# Minibinder substitutions against an SRPBCC family protein

The binder covers a largely hydrophobic helix near the C-terminus of an SRPBCC family protein from Actinomycetota, along with neighbouring loops and the start of the next helix. The structures here are predictions, and every effect on binding comes from a calculation on the interface rather than an experiment.

Target sequence: MTRQEASSVVDLPVEHVYARLSAVEEWPRFLTGVRTVRRTSFERFVFTVTGGVDGPGRTRDVEVAVGHHPKEHRIAWHALAGPAFDGELRMAEAGPGHTRVALTLVAEPAGFLAGVSEMVGATSPAAVLDVQRLEELLTTPAG

Starting 75-residue minibinder: SNNIDFKALMKKYPDVAEVVSALKKGYSKKKVKKIMKKQLKKDMKEYGVTKEEYDMILKLFLGQFDKIKDLAQNQ

Here is the predicted structure of the unmutated complex.
Amino acid sequence: MTRQEASSVVDLPVEHVYARLSAVEEWPRFLTGVRTVRRTSFERFVFTVTGGVDGPGRTRDVEVAVGHHPKEHRIAWHALAGPAFDGELRMAEAGPGHTRVALTLVAEPAGFLAGVSEMVGATSPAAVLDVQRLEELLTTPAG
Amino acid sequence: SNNIDFKALMKKYPDVAEVVSALKKGYSKKKVKKIMKKQLKKDMKEYGVTKEEYDMILKLFLGQFDKIKDLAQNQ
Repeated sequence: MTRQEASSVVDLPVEHVYARLSAVEEWPRFLTGVRTVRRTSFERFVFTVTGGVDGPGRTRDVEVAVGHHPKEHRIAWHALAGPAFDGELRMAEAGPGHTRVALTLVAEPAGFLAGVSEMVGATSPAAVLDVQRLEELLTTPAG
Repeated sequence: SNNIDFKALMKKYPDVAEVVSALKKGYSKKKVKKIMKKQLKKDMKEYGVTKEEYDMILKLFLGQFDKIKDLAQNQ
């Protein structure tokens, strides 16, 4: 399994960003390969995911436990069974009214993609894309 | 600094061997791009690599093509 990280700075206070990202049912809007999220209990969710070992165009349901750590401005999750589907969002003040949002994904690397990723600097395309979408979501008025 | 050890990379990720060989042989950006697309489409089928991941990694690699090719030819 490989830890993959990406971060960006958003022009929002840390408490605002934390509150927005605590809405786990909104995560399909930025997490690559996650189609839907449904809450089943306070800290348990079912993610409908695409890809992975099941191949493209197929979906599977993954039961995920999500831990909220508001004093640390941290949200962490892990799959309760099956292939790794784990991650972490960390938020830290990066100057007045600015927050650094860091995404960590723990996943099994894909064959060719993983090898090419190391050639271009070891930054995971999935993590980078997720952070870019997250930044875009947070900086777009809620509407 | 350069962290790429192409021998170690191919041992860990055998699927990159065709691209590394093409780089060492001096293939054009266009020819290497065709090989990359073939391998990435295989990843999409076998590993569920998304279209967005496909597009991003291809863009990143081609943007660094000359650098990576030079590194491969000097190992």

Substitutions are always in the binder. Each mutant is made from and compared with the parent, the best design so far.

## D43N, F61L and I68V

Binder D43 hydrogen-bonds to the backbone of target F112 and L113. F61 rests on target V116, M119 and V120, and I68 on M119. By the model, the mutant is less likely to bind. It has no reliable pose, and the loss cannot be assigned to any one substitution.

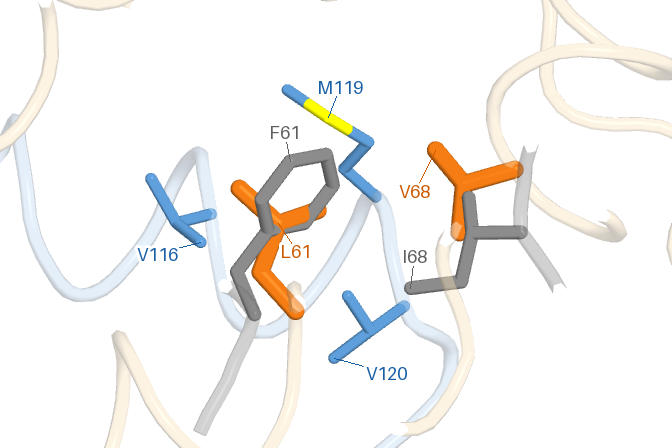
F61L and I68V near target V116, M119 and V120, with old side chains gray, new ones orange and target residues blue. In every panel, a dashed line is a polar contact in that particular model; the text counts only contacts that most of the models share.

## Q39E

Q39, in binder helix 3, lies against target F112. The predicted chance of binding hardly moves. Glutamate keeps the contact, probably because its carbon chain matches glutamine's.

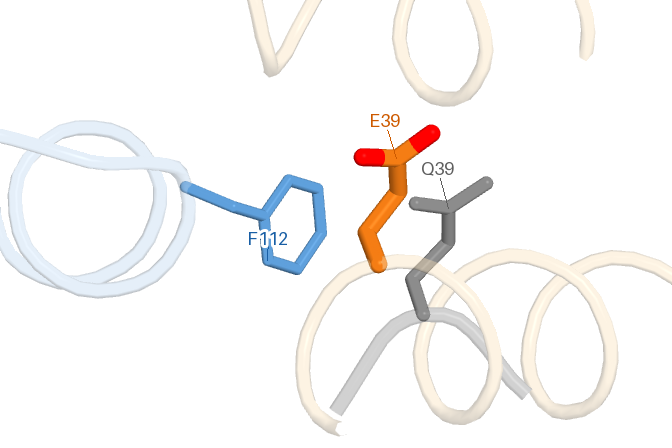
Q39E beside target F112.

## D15E

D15, in helix 2, touches target G111 and F112. The model finds this mutant about as likely to bind. The longer acid meets the same residues, so the starting design remains the parent.

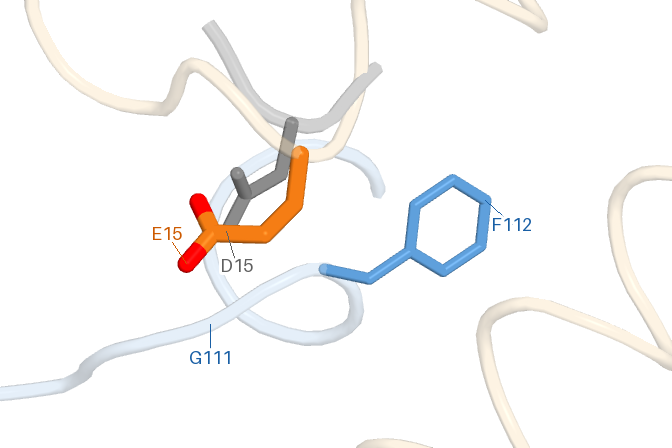
D15E with target G111 and F112.

## Q39E, Y47R and F61L

Q39 touches target F112, and F61 covers V116, M119 and V120. Loop residue Y47 contacts target A110 and G111 and makes a backbone hydrogen bond with G52. This mutant is more likely to bind, by the model, and becomes the parent.

The pose shifts: R47 hydrogen-bonds to target T32, L61 settles against F112, L113 and V116, and E39 stays on F112. Since Q39E alone is neutral, the gain may come from the other substitutions, though neither is isolated.

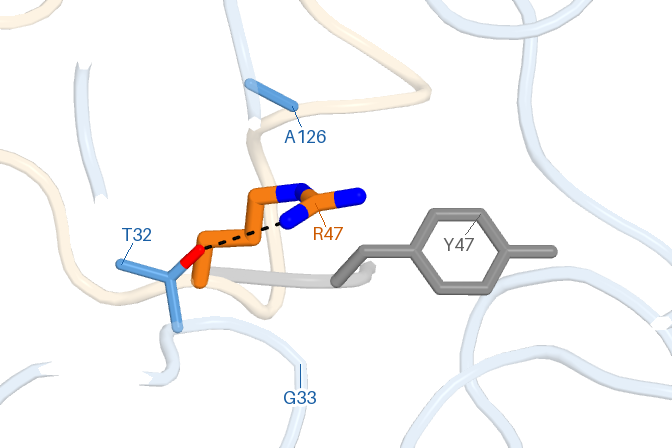
Y47R near target T32, G33 and A126, with the old binder laid onto the new pose.

## F6W, K12I and I68L

F6 and I68 both contact target M119, and I68 also meets V116. K12 forms salt bridges with target E108 and E118 and hydrogen bonds with M1 and T2. Binding becomes less likely in the model. W6 and L68 still reach M119, but I12 only touches P109. Losing lysine's polar partners is one plausible cost.

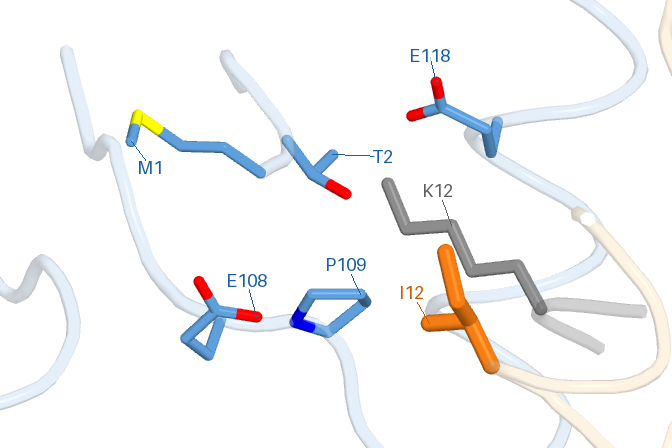
K12I among target M1, T2, E108, P109 and E118.

## L60M

L60, in helix 4, sits on target P125 and V128. The model sees little difference. Methionine offers similar nonpolar bulk to the same residues, and the parent stands.

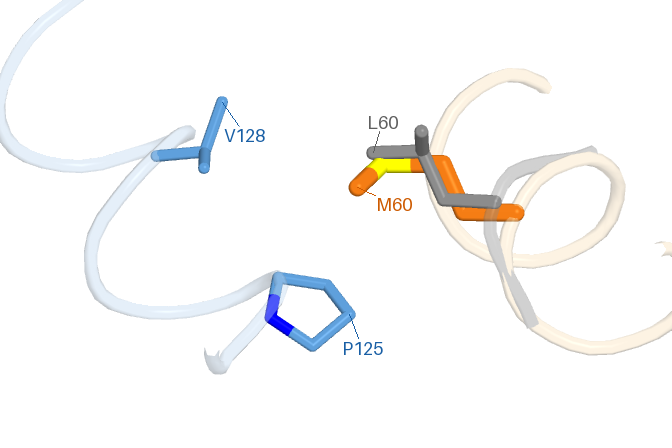
L60M against target P125 and V128.

## Q64W

Q64, a turn further along helix 4, touches target V120. The model rates the mutant more likely to bind, and it is carried forward. Tryptophan spreads over target V116, S117, V120, A122 and P125. Its broad ring probably buries mostly nonpolar surface that glutamine leaves uncovered.

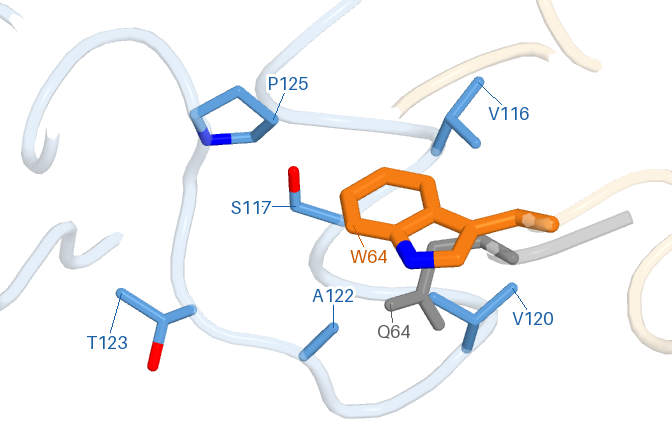
Q64W with target V116, S117, V120, A122, T123 and P125.

## Y13D

Loop residue Y13 hydrogen-bonds to target T2 and E118 and lies over A110, A114 and G115. The mutant is about as likely to bind, by the model. Aspartate only grazes target G111 and F112, and the contacts do not explain why losing tyrosine costs so little. Y13 stays.

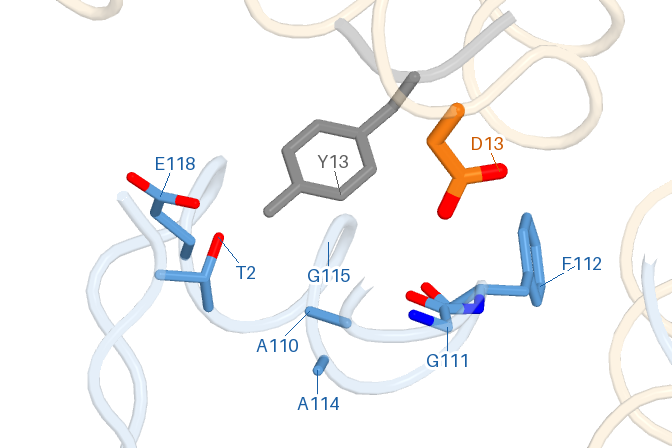
Y13D near target T2, F112, A114, G115 and E118.

## I68M

I68, late in helix 4, contacts target V116. With methionine, the predicted likelihood of binding falls. M68 meets target M119 instead, and binder V16 also loses V116. Isoleucine's compact, branched shape may fit this spot better than a flexible chain.

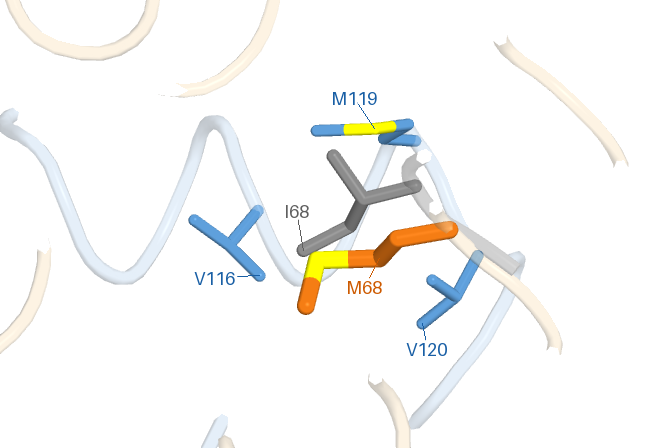
I68M near target V116, M119 and V120.

## K45A and E53K

Loop residue K45 touches target P56. E53, in helix 4, lies against target L129 and forms a salt bridge with R133. By the model, this mutant is far less likely to bind. A45 has no lasting contact, and K53 only brushes the target. Replacing the salt bridge with a positive charge near R133 is the likely problem, although K45A may contribute.

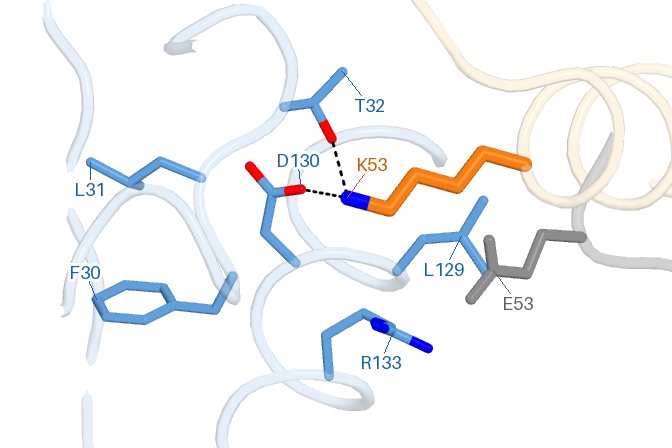
E53K near target T32, L129, D130 and R133.

## L40R and E53V

L40, in helix 3, rests on target L113, while E53 pairs with R133. The modelled chance of binding drops sharply. No dependable pose emerges. Arginine brings charge to a hydrophobic contact and valine cannot form the salt bridge, so either could be responsible.

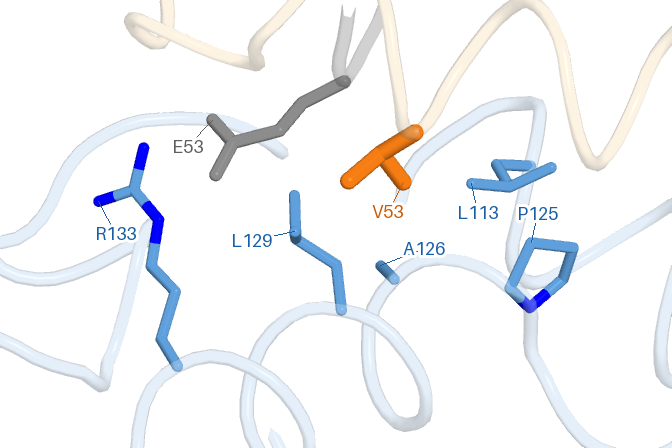
E53V laid onto the earlier design's pose, near target L113, P125, L129 and R133.

## M36Q

M36, in helix 3, leans on target F112. The model judges the mutant less likely to bind. Glutamine scarcely reaches the ring, and its polar amide is probably a poorer partner than methionine's nonpolar tip.

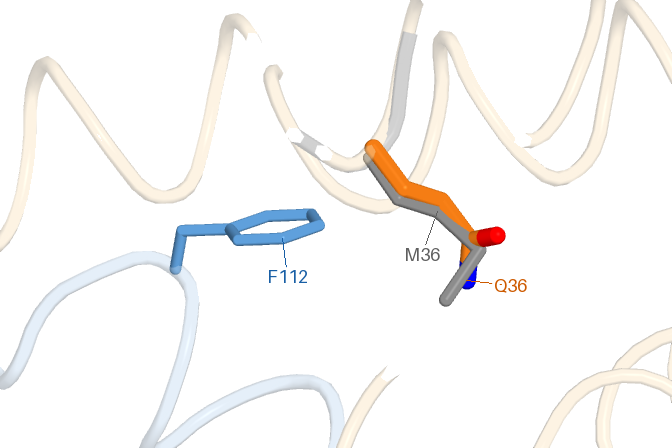
M36Q beside target F112.

## R47Q, L61K and W64I

R47 hydrogen-bonds to target T32, L61 contacts F112 and V116, and W64 covers the patch from V116 to P125. Together the substitutions make binding much less likely, by the model. The pose is uncertain. A charge facing the hydrophobic helix and the loss of tryptophan's ring are both plausible causes, and R47Q may add to them.

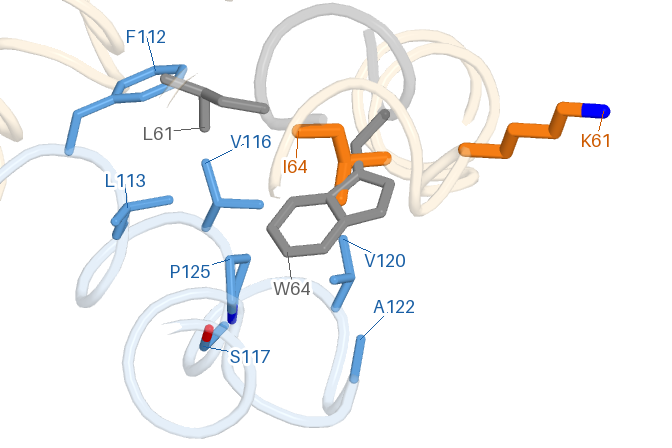
W64I and L61K near target F112, L113, V116, V120 and P125.

## V20F, M56F and L61I

V20 touches target M119, M56 grazes Q132, and L61 sits on F112 and V116. The mutant is predicted to be less likely to bind. F20 keeps M119, F56 finds no stable partner, and I61 makes only faint contact. Isoleucine's branching may weaken the central packing, but its effect is not isolated.

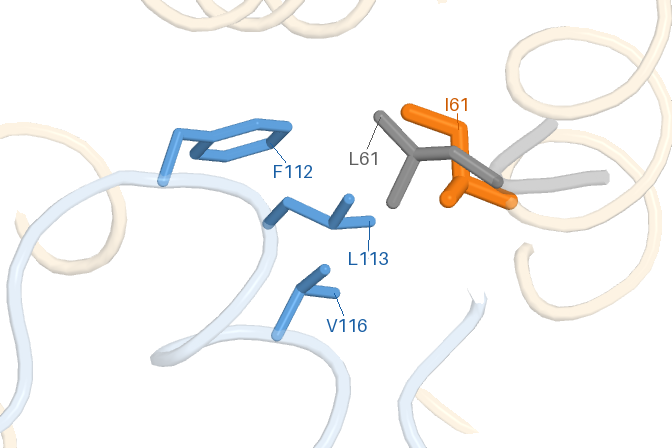
L61I near target F112, L113 and V116.

## E39L

E39 lies against target F112. Leucine leaves the modelled likelihood of binding essentially unchanged. It touches the same ring, as glutamine and glutamate do, suggesting that polarity matters little here. The parent keeps E39.

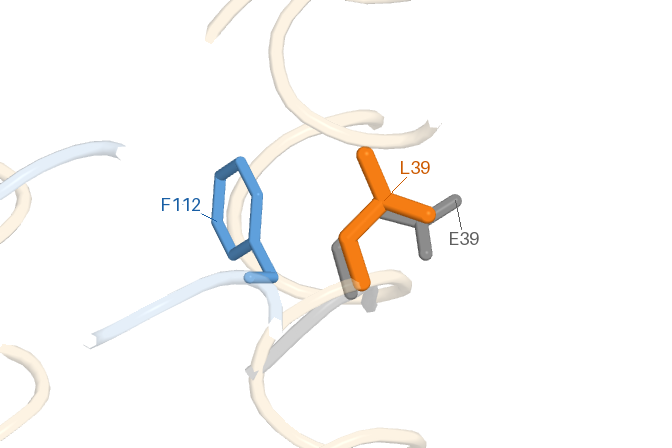
E39L beside target F112.

## E46K and E53R

Loop residue E46 forms a salt bridge with target R35 and touches T50 and G57. E53 pairs with target R133. Reversing both charges makes the mutant far less likely to bind in the model.

K46 barely reaches the target. R53 gains a salt bridge with target D130 and a hydrogen bond to T32, but sits close to the like charge of R133. These new bonds apparently cannot make up for the lost acid–arginine pairs.

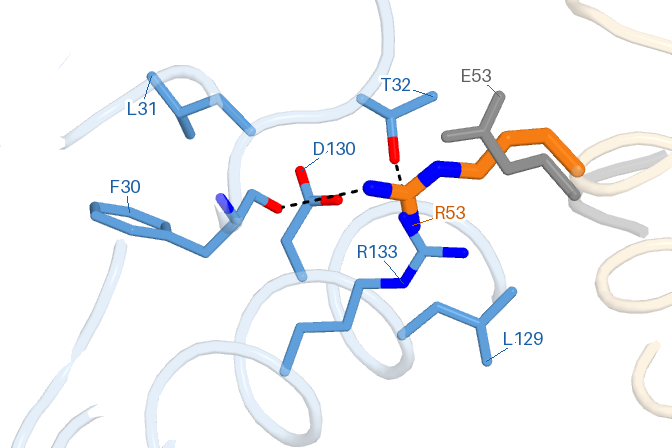
E53R near target T32, L129, D130 and R133, with the old binder laid onto the new pose.

## M56F and L60M

In helix 4, M56 skims target Q132 and L60 touches P125. By the model, the mutant is more likely to bind, and it becomes the parent. F56 now lies on target V128, while M60 keeps P125.

The added hydrophobic contact may explain the gain. However, F56 finds no such contact alongside V20F and L61I, and L60M alone is neutral in an earlier parent, so the benefit seems to depend on context.

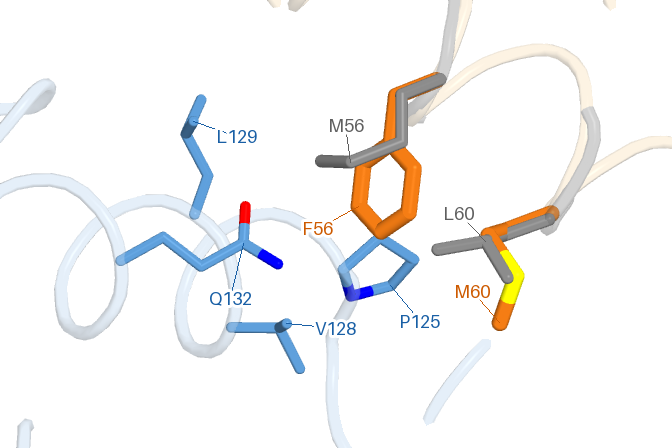
M56F and L60M with target P125, V128, L129 and Q132.

## I4V

I4, near the binder's N-terminus, touches target M119. The model gives about the same chance of binding. The shorter valine loses steady contact, suggesting that this position contributes little. I4 stays.

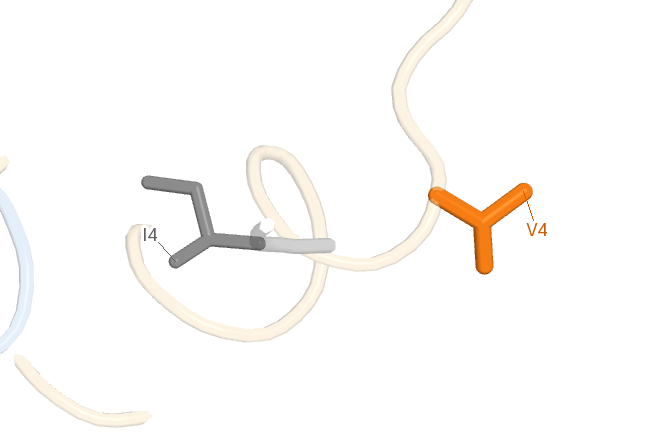
I4V with the old binder laid onto the new pose and no target residue close enough to draw.

## What the predictions favor

The best design carries Q39E, Y47R, M56F, L60M, F61L and Q64W. By the model it is far more likely to bind than the start, and its interface is predicted with confidence.

Final sequence: SNNIDFKALMKKYPDVAEVVSALKKGYSKKKVKKIMKKELKKDMKERGVTKEEYDFILKMLLGWFDKIKDLAQNQ

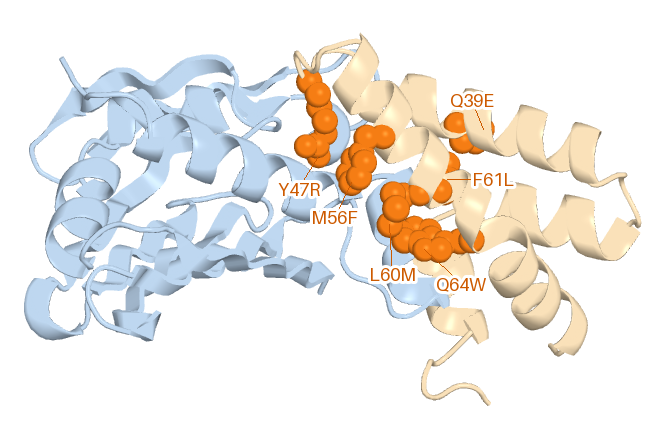
The final complex, with the target pale blue, the binder pale orange and side chains that differ from the start as orange spheres.

The predictions favor nonpolar cover over target F112, L113, V116, M119 and V120. Single substitutions support tryptophan at binder position 64, methionine at 36 and isoleucine at 68. Combined changes point, less directly, to leucine at 40 and 61, and to F56 with M60 over target V128 and P125.

Around this core, the favored design pairs binder E53 with target R133 and E46 with R35. Binder R47 hydrogen-bonds to target T32, D43 to the backbone of F112 and L113, and K12 to the target's N-terminus. Binder positions 4, 13, 15 and 39 tolerate the replacements tried.

The model argues against removing the acid at binder position 53: every such mutant fares far worse, though each carries a second substitution. It also disfavors glutamine at 36 and, again only in combinations, positive charges at 40, 46 and 61.